The target is thioredoxin 1 from Pseudomonadota.

Target sequence: MAEIISLGTDNFSRVVNHGLDEAVIYFFASWCRPCRTMRPVFDELVLRGLPSGVSFGIVDIGQAPTIAQTYGIRSVPSVGIFRQGKLLAVVPGEVSIDEVLSRVQRALGPQFL

Starting nanobody, numbered sequentially rather than by an antibody scheme: QVQLVESGGGLVQAGGSLRLSCAASGFTSSIVMMHWYRQAPGKEREWVAAIDVVEDSTHYADSVKGRFTISRDNAKNTVYLQMNSLKPEDTAVYYCNVWNLVTPTEFEPYWGQGTQVTVSS

Here is the predicted structure of the unmutated complex.
């Protein structure tokens, strides 16, 4: 089963910038009611998994505001698509799993769908 | 016009205490997060503490846990940082930062101009 990595200021750089090739990261906040609706969509994506060992993470931007600042995150919920520490795309808002998968394919290449 | 004004900085001996204030004004929609950051000379700005205005929860960097307390005044859009057991490595300019929720999903961060804290040994 794919696991979700809990990311914060103390581990984001080590894990995402130096540890992972590709990552799909869910950005949320406790004050964000639409995040409750989007979280099951992200969980379904994680359960489904992606080929080539794409990793999944979550960031509570209220607990890790410097991460939001660094990557220009101005809305939650958002799904960020990373390769080798570089943010390639952000999928903002409440979206379907099909929309997330389409954006992953666009950002990482067709072999990831 | 949105403004954040920090105050309460100064010179204090190691082991002493200071209380910082940040008064937020001019916001027409909800402030959802209030933060303190600091920047020491020659270092990157680092996060110190946060208060989630909606959940009423507080969070701290490991370096300040047990010594600093963030709080707010519900009526005034004012956030405080009570700093106890101060050390020379706490010397920095302290910045207030707030996040203002402009739609149900979008927020904008705002920064104050900072207040100097100097801790002498």
């Amino acid at each position: 089963m794919a696991e979700i990595i809990s990311l914060g200021t103390d581990n984001f750089s080590r894990v995402v910038n130096h540890g992972l090739d590709e990552a799909v990261i869910y950005f949320f906040a406790s004050w964000c009611r639409p995040c409750r609706t989007m979280r099951p969509v992200f969980d379904e994506l994680v359960l489904r998994g992606l080929p080539s060992g794409v990793s999944f993470g979550i960031v509570d931007i209220g607990q890790a505001p410097t991460i939001a600042q660094t990557y220009g995150i101005r809305s939650v919920p958002s799904v960020g698509i990373f390769r080798q520490g570089k943010l390639l795309a952000v999928v903002p808002g409440e979206v379907s799993i099909d929309e997330v998968l389409s954006r992953v394919q666009r950002a990482l290449g067709p072999q990831f769908l | 016009q949105v403004q954040l004004v920090e105050s309460g900085g100064g010179l204090v001996q190691a082991g002493g205490s200071l209380r910082l204030s940040c008064a937020a004004s001019g916001f027409t929609s909800s402030i959802v997060m209030m933060h303190w950051y600091r920047q020491a000379p020659g270092k990157e700005r680092e996060w110190v503490a946060a208060i989630d205005v909606v959940e009423d929860s507080t969070h701290y960097a490991d370096s300040v846990k047990g010594r600093f307390t963030i709080s707010r005044d519900n009526a005034k859009n004012t956030v405080y940082l009570q700093m106890n057991s101060l050390k020379p490595e706490d010397t920095a300019v302290y910045y207030c930062n707030v996040w203002n929720l402009v739609t149900p999903t979008e927020f904008e961060p705002y920064w104050g101009q900072g207040t100097q804290v100097t801790v002498s040994s």

Every structure and every change in binding described here is a computed prediction, not a measurement.

## Variant 1: S57T, F107W, P109S

The short version for S57T in the nanobody's CDR2 with F107W and P109S in CDR3: likely no change in binding. Like phenylalanine, W107 lies against the target's W31, I61, R74 and S75 and makes a backbone hydrogen bond with R74. Its larger ring also reaches I73 and V76. Meanwhile, S109 only grazes target R74, where proline rested, and position 57 stays clear of the target. Gains and losses may cancel, and the starting design remains the baseline.

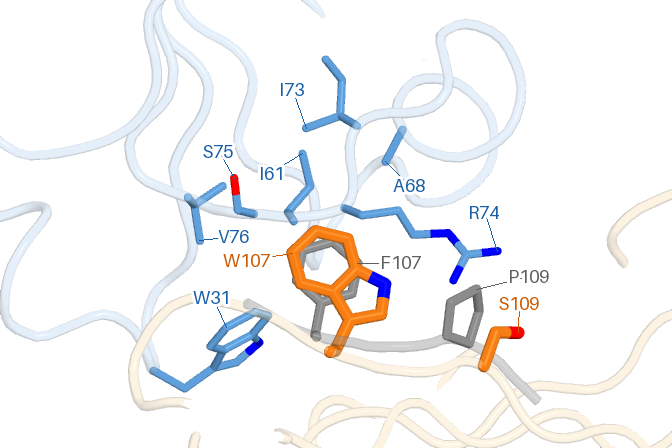
F107W and P109S near target W31, I61 and I73 to V76, with old side chains in gray, new ones in orange and target residues in blue. Only one of the repeated predictions is pictured each time, with dashes for its possible hydrogen bonds; the discussion ignores those that don't recur across predictions.

## Variant 2: V32I, V102I, F107W

In the V32I, V102I, F107W variant, predicted recognition of the target is poorer than in the baseline. V32 in CDR1 originally touches target W31, as does F107, while V102 in CDR3 has no lasting contact. Enlarging two neighbors of W31 could crowd it, but the variant has no reliable modelled pose in which to check this.

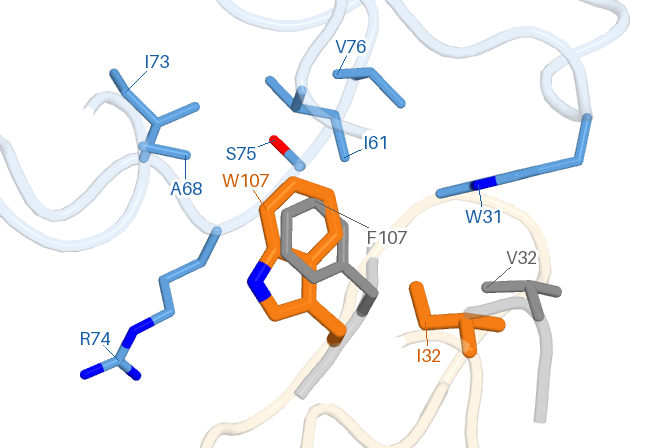
F107W and V32I with target W31, I61, A68 and I73 to V76.

## Variant 3: T105F, F107E, P109Y

The computed effect of T105F, F107E and P109Y is much weaker target engagement than the baseline's. No dependable pose emerges. These CDR3 positions normally follow the target's R74 to V76 loop, with T105 and F107 hydrogen bonding to its backbone. Glutamate puts a charge where a ring met target W31 and I61, and the new aromatics add bulk on either side. Any of these could be responsible.

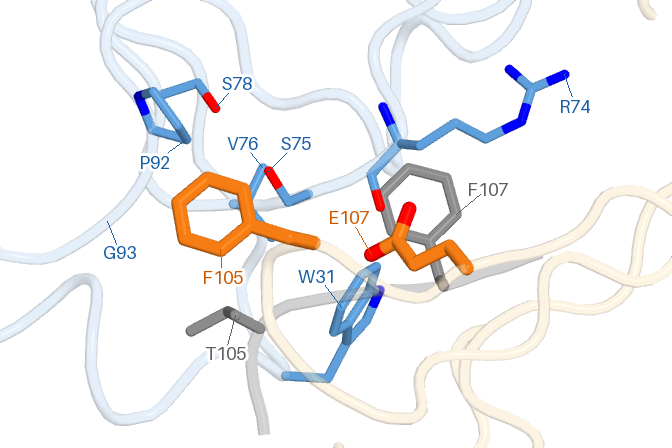
F107E and T105F laid onto the earlier design's pose, beside target W31, R74 to V76, P92 and G93.

## Variant 4: H35N, A50L, P104V

After H35N, A50L and P104V, predicted binding deteriorates sharply. In the baseline, H35 in CDR1 sits against target P65, A50 in CDR2 brushes G62, and P104 in CDR3 brushes P34. The variant cannot be placed with confidence. Asparagine may cover P65 poorly, leucine may be too large, or CDR3 may miss the stiffness of proline.

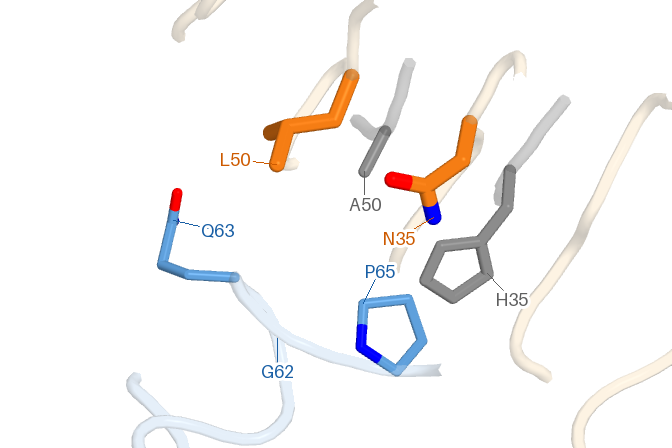
A50L and H35N with target G62, Q63 and P65.

## Variant 5: D52Q, P104K, T105G

Built from the baseline, the D52Q, P104K, T105G variant is predicted to be neither stronger nor weaker. Q52 in CDR2 keeps the hydrogen bond to target S30 and adds contact with G62, while K104 remains peripheral. G105 gives up threonine's packing on target P34 and V76 but retains the backbone bond to V76, which needs no side chain. Elsewhere, binder E55 gains a hydrogen bond to S30 and framework Y37 leaves target T66. The baseline is unchanged.

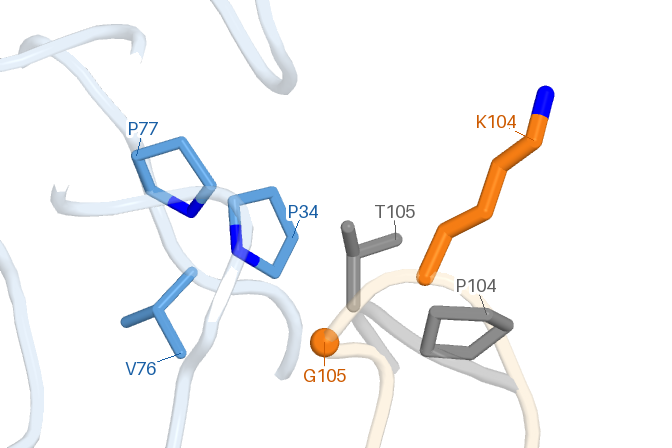
T105G and P104K with target P34, V76 and P77.

## Variant 6: F107W

Predicted binding by the F107W variant trails the baseline by a wide margin. Phenylalanine fits between target W31, I61, R74 and S75, whereas the tryptophan variant yields no trustworthy pose. The same ring is accommodated in variant 1, so its effect appears to depend on the rest of the binder.

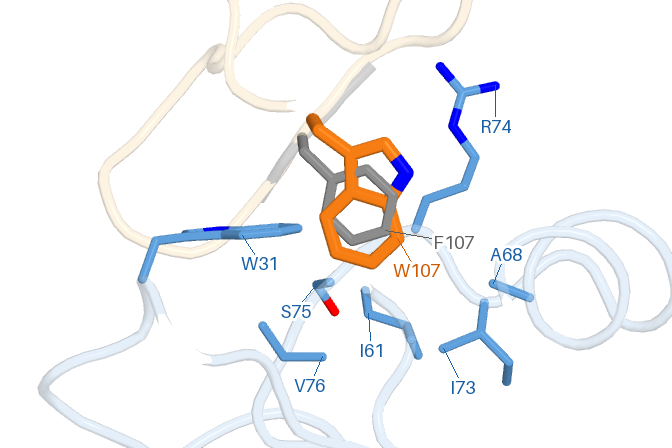
F107W with target W31, I61, A68 and I73 to V76.

## Variant 7: T105S

The short version for T105S: likely much worse binding. Serine removes a methyl group from a residue that meets target P34 and V76, and the pose becomes uncertain. Lost packing is an incomplete explanation, since variant 5 tolerates glycine here alongside other replacements.

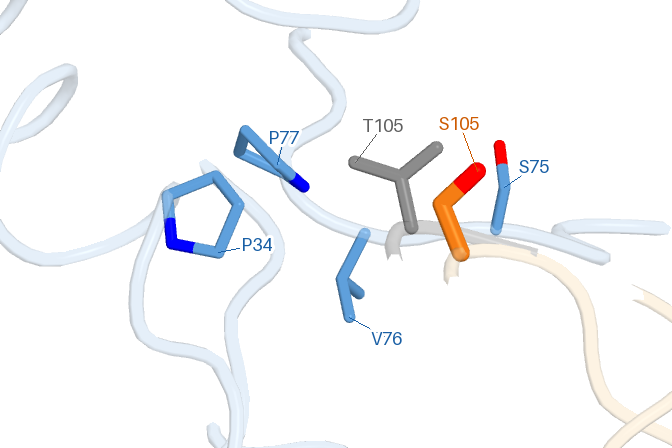
T105S with target P34, S75, V76 and P77.

## Variant 8: W99F, P104V, F107L

In the W99F, P104V, F107L variant, modelled recognition is far poorer than in the baseline. W99 in CDR3 spans target W31, I61, P65 and A68, and F107 shares W31 and I61 with it. Shrinking both plausibly leaves this hydrophobic patch underfilled. With no settled pose, and P104 also replaced, the cause cannot be assigned.

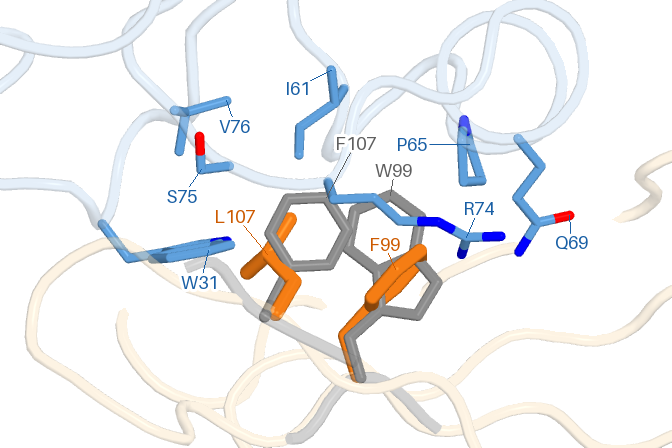
F107L and W99F with target W31, I61, P65, Q69 and R74 to V76.

## Variant 9: P109S

The computed effect of P109S is improved target engagement relative to the baseline. Proline leans on target R74, whereas serine only skims Q69, so added contact does not explain the gain. A more flexible backbone might let CDR3 settle differently in this design. P109S is carried forward as the new baseline.

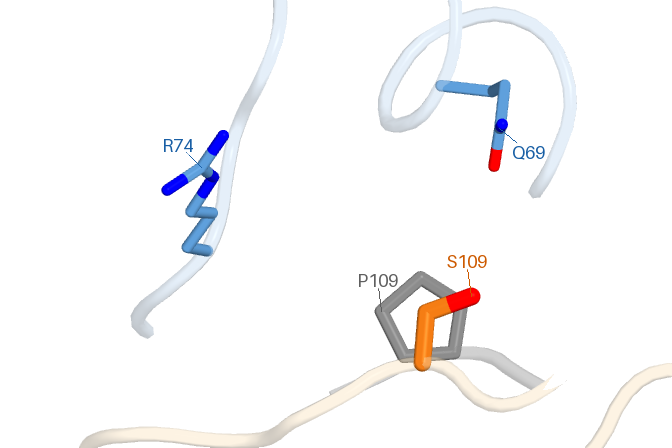
P109S with target Q69 and R74.

## Variant 10: V32T, D52W, E106A

After V32T, D52W and E106A, predicted binding deteriorates greatly, and no clear pose remains. Threonine brings a hydroxyl to the contact with target W31. Tryptophan substitutes a bulky ring for the aspartate that hydrogen bonds to target S30, and alanine removes light CDR3 contacts with R74 and S75. The first two look more disruptive, though neither is isolated.

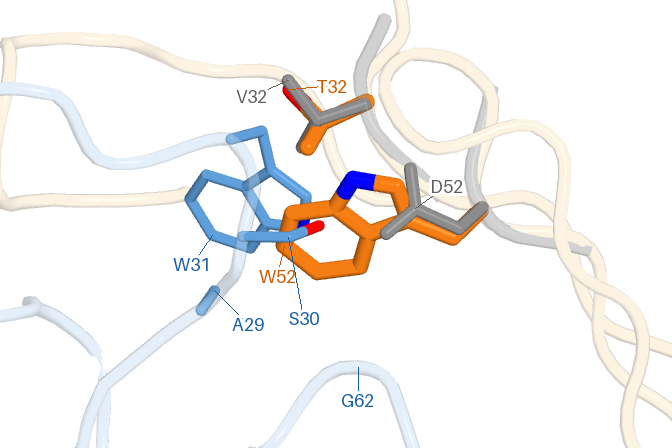
D52W and V32T laid onto the earlier design's pose, beside target A29, S30, W31 and G62.

## Variant 11: V32P, M33L, E55G

Built from the baseline, the V32P, M33L, E55G variant is predicted to be by far the weaker binder. V32 and M33 in CDR1 both meet target W31, M33 also covers G62, and E55 in CDR2 rests on S30. Proline could bend CDR1, branched leucine may fit less well than pliable methionine, and glycine offers no side chain. The pose is too uncertain to distinguish these possibilities.

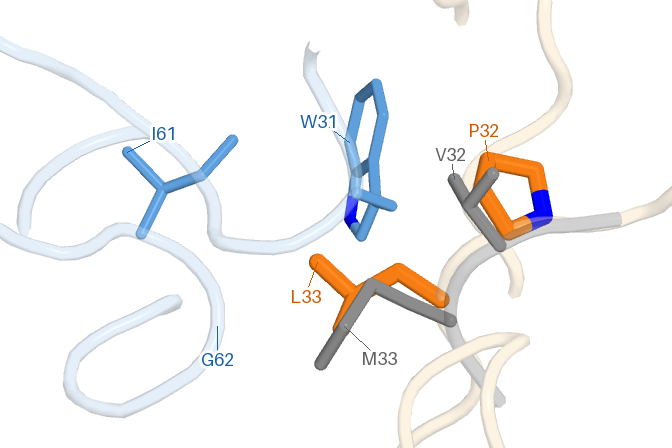
M33L and V32P with target W31, I61 and G62.

## Variant 12: F107T

Predicted binding by the F107T variant falls far short of the baseline's, with no reliable pose. Small, polar threonine probably cannot fill the space between target W31, I61 and the R74 loop. It could in principle still make the backbone bond to R74, which suggests that the ring itself matters.

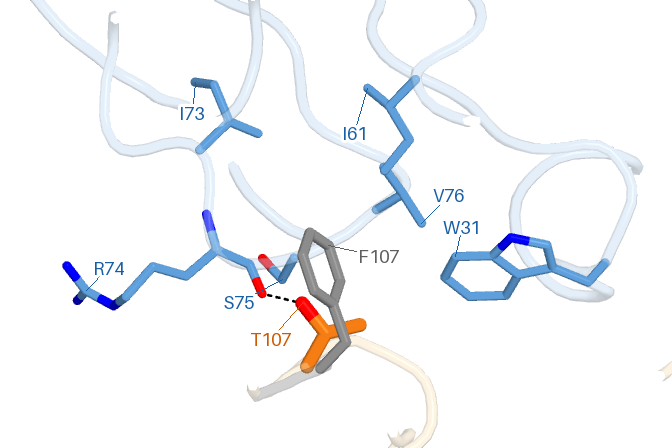
F107T with target W31, I61 and I73 to V76.

## Variant 13: F107W with S109 present

The short version for F107W on the current baseline: likely much worse binding. W107 keeps phenylalanine's contacts and extends to target I73 and V76, and binder E106 settles against S75. However, binder M33 and W99 both lose target W31. In this setting, the larger ring seems to gain contacts at its neighbors' expense.

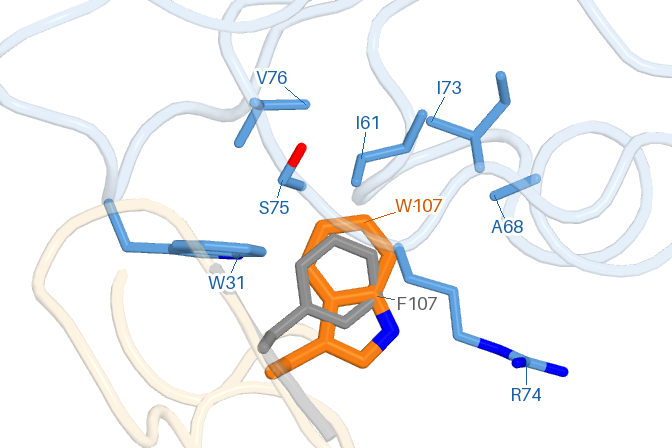
F107W in the S109 design, with target W31, I61, A68 and I73 to V76.

## Variant 14: D52N, S57T, F107W

In the D52N, S57T, F107W variant, predicted recognition is improved over the baseline. N52 trades the hydrogen bond to target S30 for one to the G62 backbone. T57, at a previously idle position, packs against target Q63 and hydrogen bonds to it. W107 leaves target W31 and lies along I61 and I73 to V76. Binder M33 and A50 pick up target P65 as W99 releases it, although binder E55 approaches the like-charged target D60.

This sequence differs from variant 13 only in the CDR2 pair, and from variant 1 only in D52N, so asparagine appears to help in this combination. Its neutral amide can donate a hydrogen bond, which aspartate normally cannot, and may better suit the neighborhood of target D60. All three replacements enter the baseline.

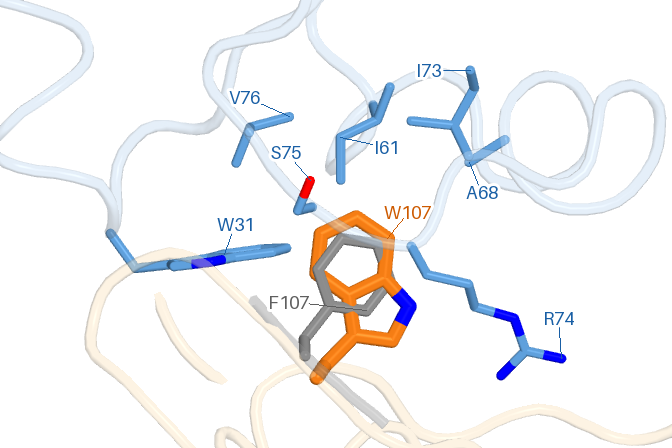
F107W with target W31, I61, A68 and I73 to V76.

## Variant 15: V32I, T105S, W107F

The computed effect of V32I, T105S and W107F is target engagement comparable to the baseline's. I32 stays on target W31. S105 loses threonine's packing but keeps the backbone bond to target V76 and adds a side-chain bond to that backbone. F107 covers less, retaining target I61 and R74. Binder P104 moves onto target P34, while T57 loosens its packing on Q63. Serine is thus tolerated here, unlike in variant 7, but the baseline stays.

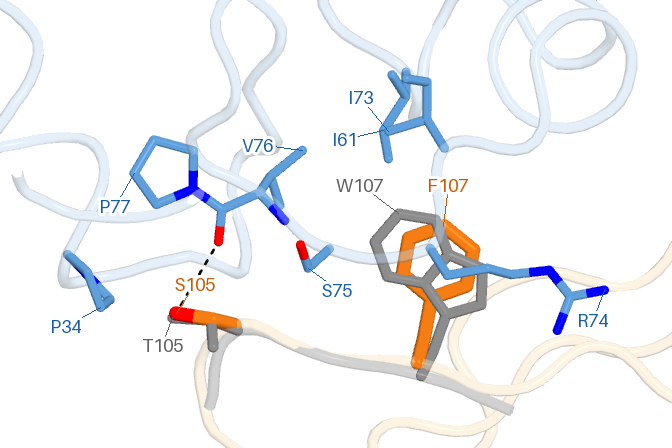
W107F and T105S with target P34, I61 and I73 to P77.

## Variant 16: P104A

After P104A, predicted binding remains comparable. Proline only skirts target W31 and C32, while alanine rests against P34. This edge position apparently does not need proline's rigidity, in keeping with the lysine in variant 5. The replacement is not carried forward.

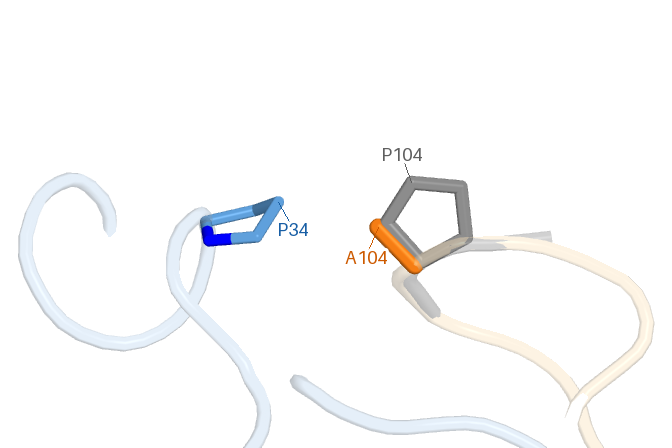
P104A with target P34.

## Variant 17: M33N

Built from the baseline, the M33N variant is predicted to be much the weaker binder. Methionine spreads across target W31, G62 and P65. Asparagine hydrogen bonds to W31 and the G62 backbone but no longer packs on W31 or P65. Binder N52 loses its own bond to G62, and T57 loses target Q63. Binder W99 regains P65 and W107 regains W31, apparently without compensating. The new polar bonds seem a poor exchange for hydrophobic cover and the CDR2 contacts.

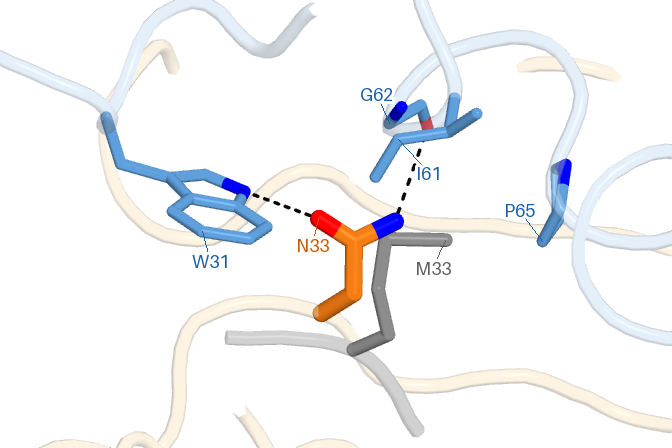
M33N with target W31, I61, G62 and P65.

## Variant 18: V102I, W107F, S109P

Predicted binding by the V102I, W107F, S109P variant resembles that of the baseline. I102, like valine, stays off the target. F107 keeps target I61 and R74 but gives up I73, S75 and V76, and binder E106 also leaves S75. P109 restores packing on target R74, perhaps offsetting these losses. With this CDR2, tryptophan at 107 and serine at 109 appear dispensable as a pair. The baseline is retained.

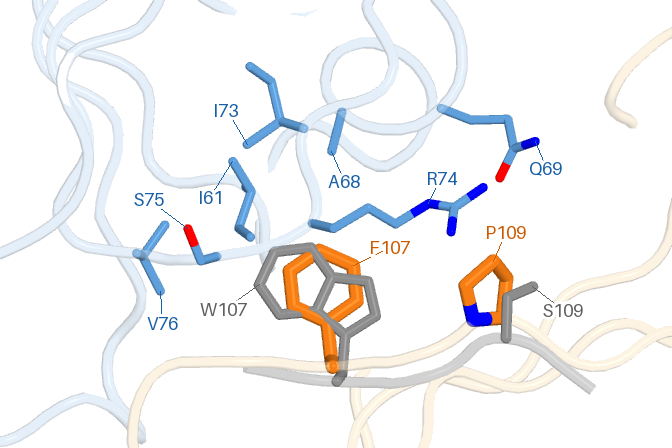
W107F and S109P with target I61, A68, Q69 and I73 to V76.

## Variant 19: V32D

The short version for V32D: likely much worse binding. Valine offers a nonpolar surface to target W31, and with aspartate no convincing pose is found. Shielding a carboxylate from water against that ring is probably costly, whereas hydrophobic isoleucine is accommodated in variant 15.

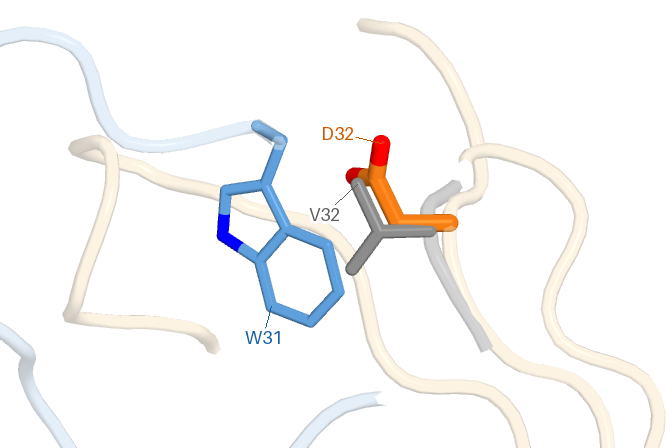
V32D laid onto the earlier design's pose, beside target W31.

## Final design

The best design is variant 14, which carries D52N, S57T, F107W and P109S. It has a confidently modelled interface and is predicted to bind far better than the starting nanobody.

Final sequence: QVQLVESGGGLVQAGGSLRLSCAASGFTSSIVMMHWYRQAPGKEREWVAAINVVEDTTHYADSVKGRFTISRDNAKNTVYLQMNSLKPEDTAVYYCNVWNLVTPTEWESYWGQGTQVTVSS

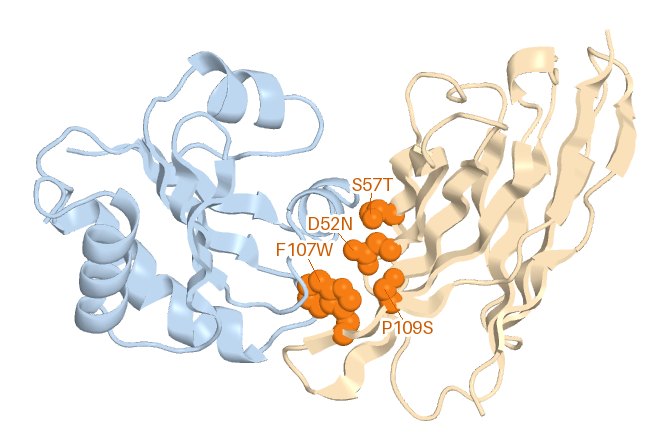
The whole final complex, with the target in pale blue, the binder in pale orange and side chains that differ from the start as orange spheres.

## What this target wants

The predictions favor hydrophobic cover for the target's W31, I61 and P65. Binder V32, M33, V54, W99 and L101 surround W31, while M33, framework W47 and A50 cover P65. Position 32 appears to need a nonpolar side chain such as valine or isoleucine, and position 33 suits methionine. W99 is worth keeping, although it is never replaced alone.

Along the target's I73 to V76 loop, the models favor backbone hydrogen bonds from binder positions 105 and 107, with an aromatic ring at 107. Phenylalanine is the more forgiving choice, while tryptophan depends on the accompanying CDR2 residues. Threonine is the safer choice at 105, as smaller residues succeed only in combinations. Serine at 109 helps the starting design but does not appear essential later, and positions 102 and 104 can accept some variation.

At the target's G62 and Q63, the predictions favor compact, neutral hydrogen-bonding residues, with N52 and T57 working alongside binder E55 and H59. They argue against a charge at 32, a small polar residue at 33 or 107, and tryptophan at 107 without supporting replacements. Extra contacts are not in themselves a predicted gain, particularly when neighboring residues lose theirs.